A phenylalanine lies on a helix of bacterial tryptophan–tRNA ligase, the enzyme that loads tryptophan onto its tRNA, with its ring available to a binding partner. It belongs to a largely hydrophobic, helical site bordered by charged residues, the target here for a 91-residue minibinder. Every structure and effect described below comes from structure prediction, and no binding was measured.

Target sequence: MGSSYYYSSSKPGISNLLTIYSIFSDIPIAKIEKEFKGKGYKIFKEKLTQLLIEKLEPFRQKKKELENQQALLEKILENGRKRAQIIASQAMKKVRKNMGLGKI

Starting binder sequence: MSKEELEVILGFFVEVAKKFYKKNGKSPEAGEQFEKIYADLAKALSNGMSSEEVAKEFIRKLGEINPEIAELVKDIIKLLGLFPDFDFDDD

That phenylalanine is the target's Phe59. At the start, the binder's first helix lays Val8, Phe12 and Glu15 against it, then runs on toward the target's Phe24 and Ile23. The binder's fourth helix covers the stretch from target Asn16 and Ile20 to Leu48 and Leu52. Substitutions always refer to the binder, and each mutant is made from, and compared with, the best design so far, called the working design.

The first mutant, L72F, is expected to be a much weaker binder. Leu72, on the fourth helix, rests against the target's Asn16, Thr19 and Ile20, but with phenylalanine there the binder cannot be placed reliably. The ring may be awkward to fit in this version of the interface, though the contacts do not reveal a cause. Leucine stays.

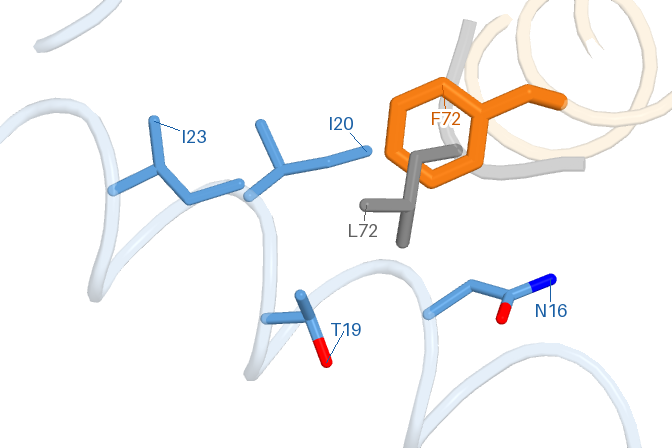
L72F beside target Asn16, Thr19, Ile20 and Ile23, with the old side chain gray, the new one orange and the target's residues blue. Throughout, dashed lines are the polar contacts of just the one model drawn; some don't hold up in repeat predictions, and the text doesn't count them.

L79R is predicted to weaken binding greatly. Further along the same helix, Leu79 lies against the target's Lys45 and Leu48, and the arginine mutant has no dependable bound structure. A positive charge next to a lysine and a leucine is plausibly a poor replacement for a nonpolar side chain. The starting sequence remains the working design.

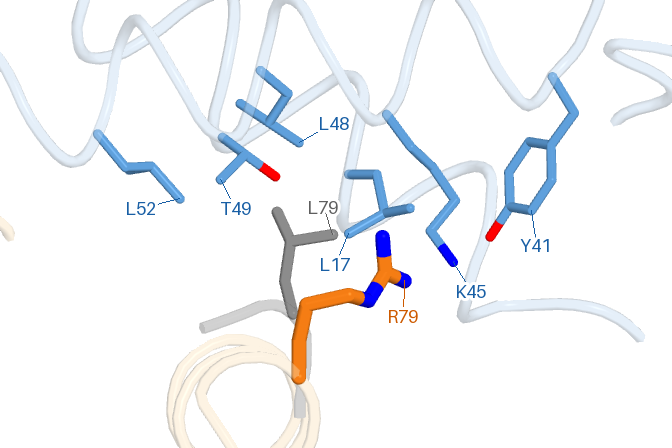
L79R with target Leu17, Lys45, Leu48 and Leu52.

For G11A, the predicted effect is positive. Gly11, in the first helix, only grazes the target's Phe59, whereas the methyl group of alanine sits against it. Alanine also favors a helix more than glycine does, so packing and helix stability may both contribute. Elsewhere, binder Leu80 gains target Thr49, while binder Ile9 and Phe20 lose touch with target Leu56 and Ile23, respectively. G11A enters the working design.

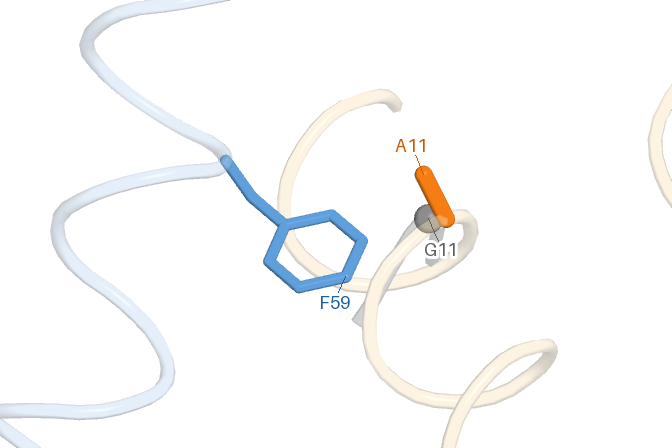
G11A next to the target's Phe59.

With E5L+F12I+E71N, the modelled interaction gets far weaker. In the working design, binder Glu5 forms a salt bridge with target Arg60, Phe12 spans target Phe24, Lys55, Leu56 and Phe59, and Glu71 just brushes target Asn16. The mutant's placement is uncertain. Losing the broad ring at position 12 is a reasonable suspect, but the salt bridge is removed too, and the effects cannot be separated. None of the three is kept.

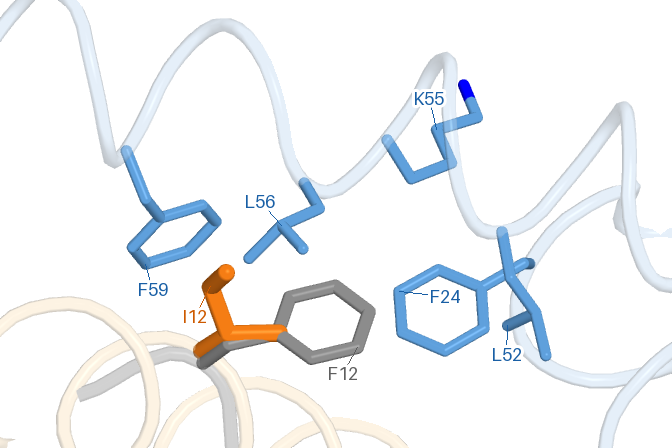
F12I among target Phe24, Leu52, Lys55, Leu56 and Phe59.

V16F is computed to be favorable. Val16, on the first helix, reaches only the target's Phe24; phenylalanine reaches Ile20 and Ile23 as well. The larger side chain appears to fill hydrophobic space that valine leaves open. Binder Ile9 and Phe20 recover their earlier contacts, and binder Lys23 gains a hydrogen bond to the backbone of target Ser22, although the contacts of binder Lys19 with Phe24 and Leu80 with Thr49 disappear. The working design now carries G11A+V16F.

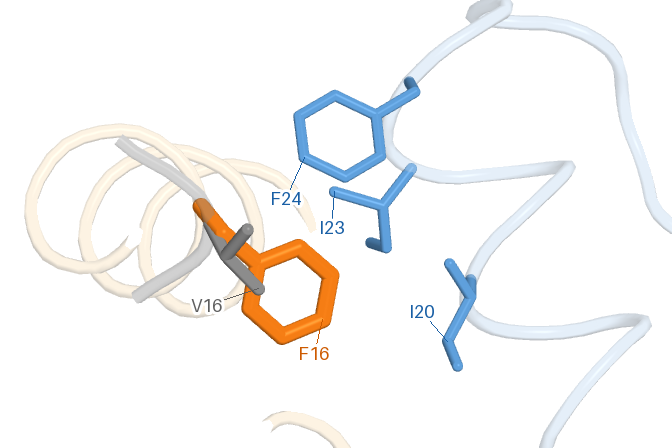
V16F with target Ile20, Ile23 and Phe24.

The mutant A11Q+F16L+L79P is expected to be a far weaker binder. It alters three nonpolar contacts at once: Ala11 on target Phe59, Phe16 on target Ile20, Ile23 and Phe24, and Leu79, which by now touches target Leu17, Lys45, Leu48 and Leu52. No trustworthy complex emerges. Proline lacks the backbone NH that a helix uses for hydrogen bonding and could distort the fourth helix, but either of the other substitutions may share the blame. All are discarded.

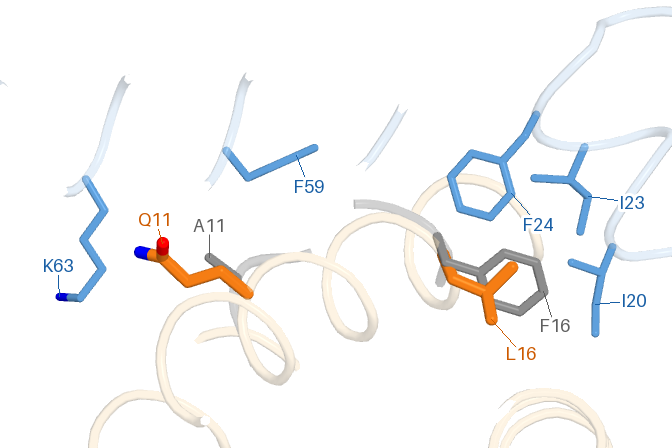
F16L and A11Q near target Ile20, Ile23, Phe24 and Phe59.

E4R leaves predicted binding about the same. Glu4, near the beginning of the first helix, lies against the target's Lys63. Arginine preserves that contact and adds a salt bridge with target Glu67. The charges are complementary, but such a pair at the water-exposed rim may gain little over being separately hydrated. The working design keeps Glu4.

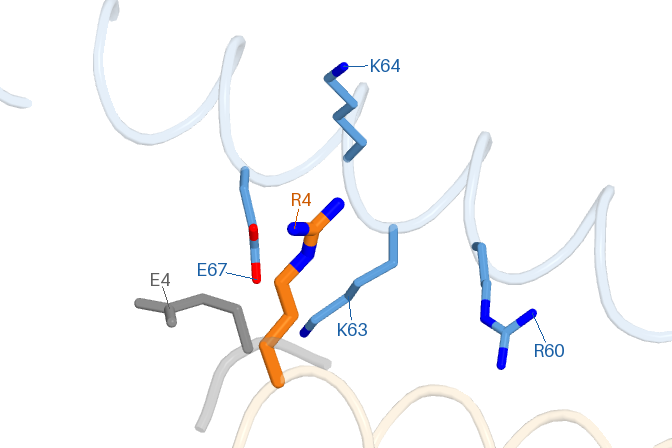
E4R facing target Arg60, Lys63, Lys64 and Glu67.

The predicted effect of F12E+K19W+E68K is strongly negative. Before the change, binder Phe12 covers the patch around target Phe24 and Phe59, Lys19 leans on target Ile23, and Glu68 has no lasting contact with the target. Afterward, the binder's position cannot be predicted with confidence. Burying glutamate among hydrophobic residues would probably be costly, although this mutant does not isolate that cost. It is set aside.

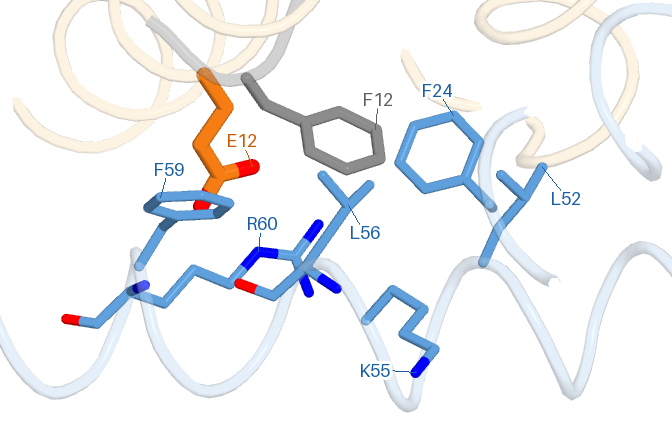
F12E with target Phe24, Leu52, Lys55, Leu56 and Phe59.

E7R is computed to be roughly neutral. Glu7, on the first helix, pairs with the target's Lys63, while arginine finds no steady partner; binder Glu4 also loses its contact with that lysine. Giving up a salt bridge at no evident cost suggests, again, that this charged rim contributes little. Glu7 is retained.

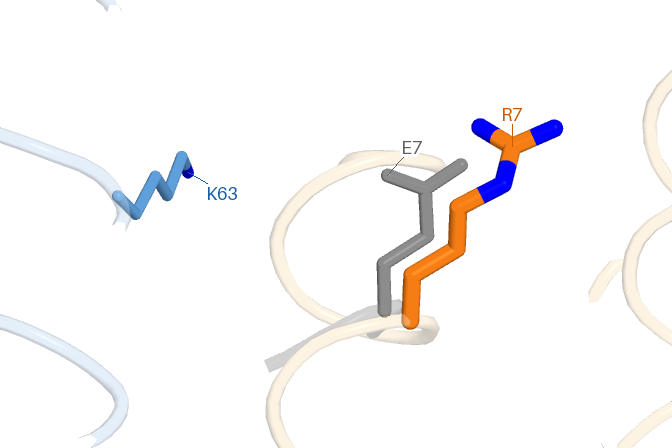
E7R beside the target's Lys63.

With E4S+K19L+L72F, the modelled interaction is essentially unchanged. Ser4 trades glutamate's contact with target Lys63 for a hydrogen bond to Glu67, and Leu19 adds target Phe24 to the Ile23 contact that lysine made. Phe72 touches the same Asn16, Thr19 and Ile20 as leucine. Meanwhile, binder Ile9 loses target Leu56, and binder Leu79 loses target Leu17 and Leu52.

L72F alone was very unfavorable in the starting design, so its effect evidently depends on the surrounding sequence. Which difference accommodates it here is unclear. The working design stays as it is.

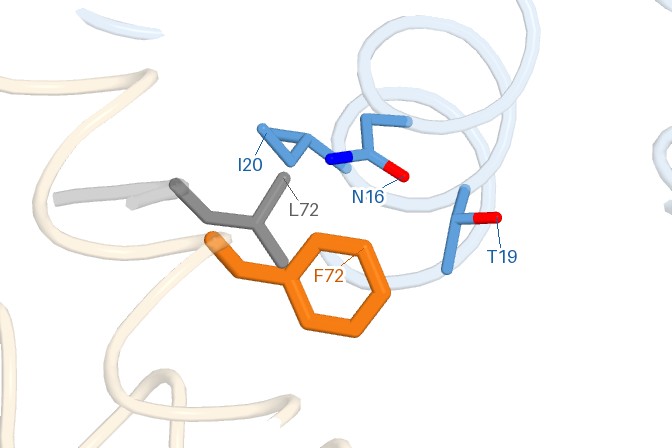
L72F with target Asn16, Thr19 and Ile20.

V8I+K23R+L72M makes little difference to predicted binding. Ile8 meets the target's Phe59, Arg60 and Lys63 just as valine does, and Met72 reproduces leucine's contacts. Binder Arg23 keeps lysine's backbone hydrogen bond to target Ser22 and its contact with Ile23, and adds another hydrogen bond to the serine, but gives up a salt bridge with target Asp26. Contact with target Leu17 passes from binder Leu79 to Asp75. These conservative changes seem to exchange similar interactions, and none is adopted.

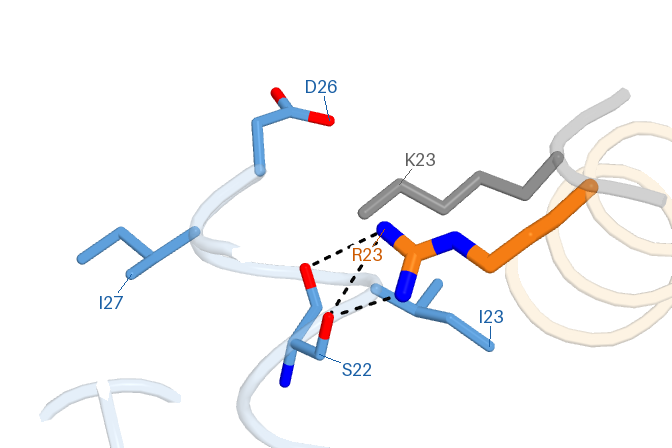
K23R near target Ser22, Ile23, Asp26 and Ile27.

A11L is expected to be neither a stronger nor a weaker binder. Leucine touches the target's Phe59, as alanine does, and reaches nothing new. A methyl group may already collect most of the benefit available at this position, so Ala11 remains.

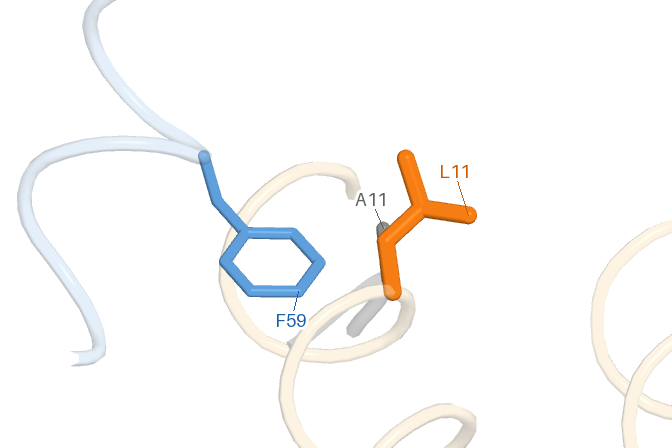
A11L against the target's Phe59.

I76F is computed to be highly unfavorable. In the working design, Ile76 on the fourth helix touches only target Ile20. Phenylalanine also reaches Phe24 and Leu52, but the binder shifts on the target. Binder Asp75 settles against target Asn16, while binder Leu72 loses target Ile20, Glu4 loses Lys63, and the salt bridge from Glu5 to Arg60 breaks. The rigid ring seems to fit only by displacing the binder, so its extra contacts are a misleading guide. The substitution is dropped.

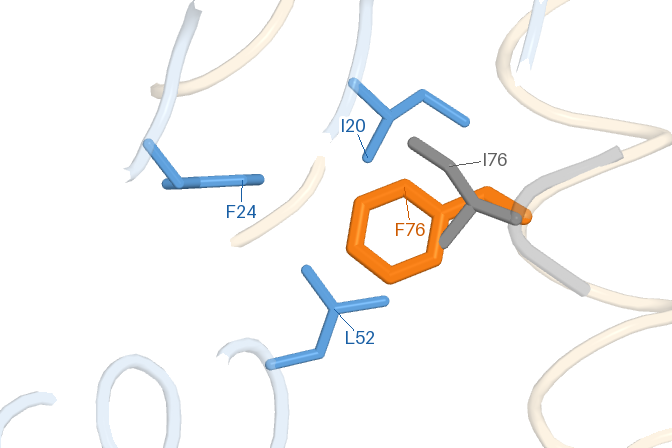
I76F with target Ile20, Phe24 and Leu52.

F12R is predicted to weaken binding. Arginine touches target Leu56 and donates a hydrogen bond to the backbone of Lys55, but lacks the ring's contacts with Phe24 and Phe59. The binder moves: its Glu5, Val8 and Phe13 pick up target Phe59, Pro58 and Leu56, respectively, while Glu4, Glu5 and Glu7 lose their contacts with target Lys63 and Arg60. This single substitution supports the inference that the patch prefers a broad nonpolar side chain. Phe12 stays.

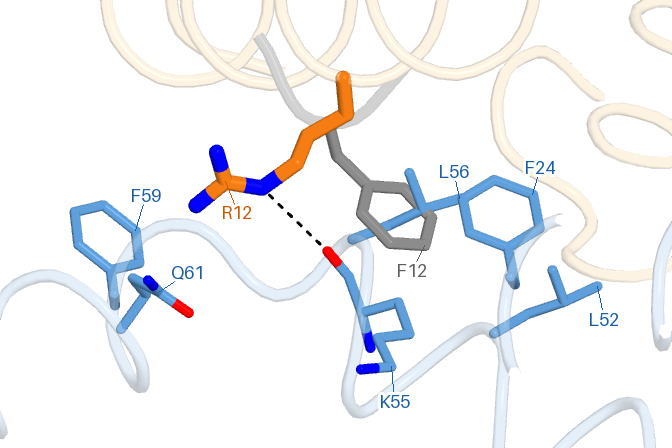
F12R among target Phe24, Lys55, Leu56 and Phe59.

E15H+I76M+D90A is expected to be a stronger binder. His15 lies against the target's Phe59, as glutamate did, and Ala90, in a loop, is as uninvolved with the target as aspartate was. Met76 extends from target Ile20 to Phe24 and Leu52. Binder Lys19 gains a hydrogen bond to the backbone of target Ile23 and a salt bridge with Asp26, while binder Lys23 loses its hydrogen bond to Ser22.

Methionine reaches the same residues that phenylalanine did at position 76, and its flexible chain may let it do so without displacing the binder. That is an inference, since the three substitutions are only seen together. All three join the working design.

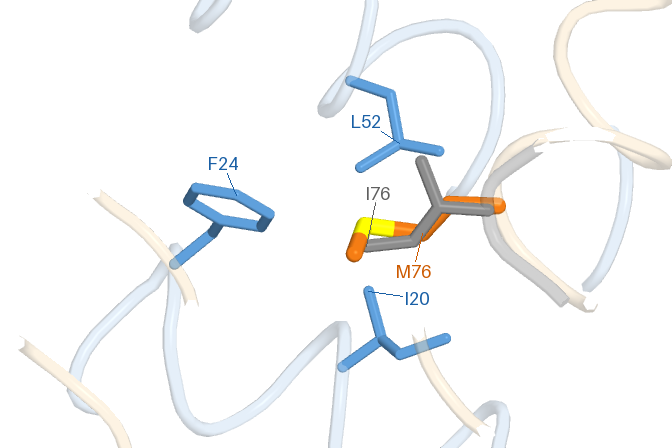
I76M with target Ile20, Phe24 and Leu52.

For F20Y+S46A+L72M, the predicted effect is negligible. Binder Tyr20 keeps phenylalanine's contacts with target Thr19 and Ile23, and Met72 keeps those of leucine. Position 46, on the second helix, makes no steady target contact as either serine or alanine. Target Leu17 again switches from binder Leu79 to Asp75. With nearly the same surface covered, little change is unsurprising, and the mutant is not carried forward.

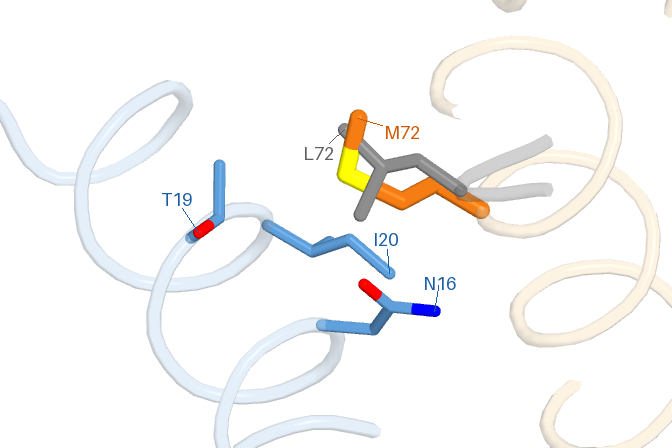
L72M beside target Asn16, Thr19 and Ile20.

With L79H, the modelled interaction gets much weaker. Leu79 nestles among the target's Leu17, Lys45, Leu48 and Leu52, and replacing it with histidine leaves no reliable binding arrangement. As with arginine, a polar side chain appears ill suited to this mostly hydrophobic spot. Leucine is kept.

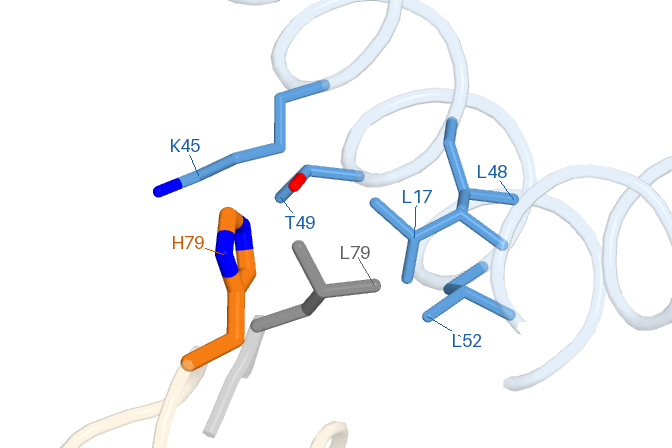
L79H with target Leu17, Lys45, Leu48 and Leu52.

The best design overall is therefore G11A+E15H+V16F+I76M+D90A. It is expected to be a much stronger binder than the starting design, and its interface is predicted with confidence.

Final binder sequence: MSKEELEVILAFFVHFAKKFYKKNGKSPEAGEQFEKIYADLAKALSNGMSSEEVAKEFIRKLGEINPEIAELVKDMIKLLGLFPDFDFDAD

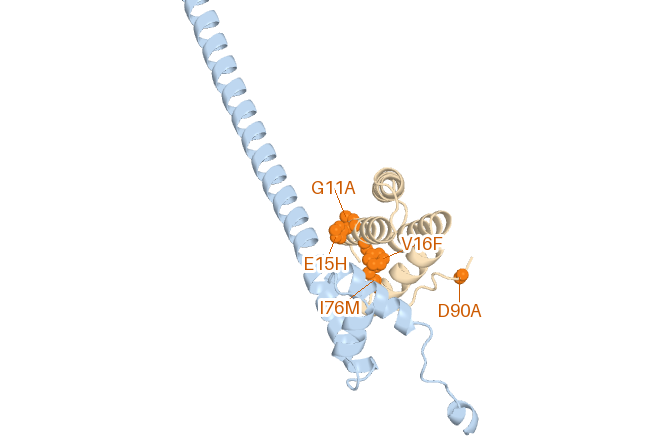
The whole final complex, with the target pale blue, the binder pale orange and the side chains that differ from the start as orange spheres.

Against this target, the predictions favor continuous hydrophobic coverage from two helices. On the binder's first helix, they favor phenylalanine at position 12, bridging target Phe24 and Phe59, and another at position 16, covering target Ile20, Ile23 and Phe24. Alanine is enough at position 11. On the fourth helix, they favor leucine at position 79 and, with less certainty because it arrived with other substitutions, flexible methionine at 76. Position 72 accepts leucine or methionine, and phenylalanine only in some settings.

The charged rim is more permissive, with charge reversals at binder positions 4 and 7 changing little. The predictions argue against charge at position 12, polar residues and probably proline at 79, and a bulky ring at 76. Added contacts appear most useful when they fill nonpolar space and leave both helices seated on the target.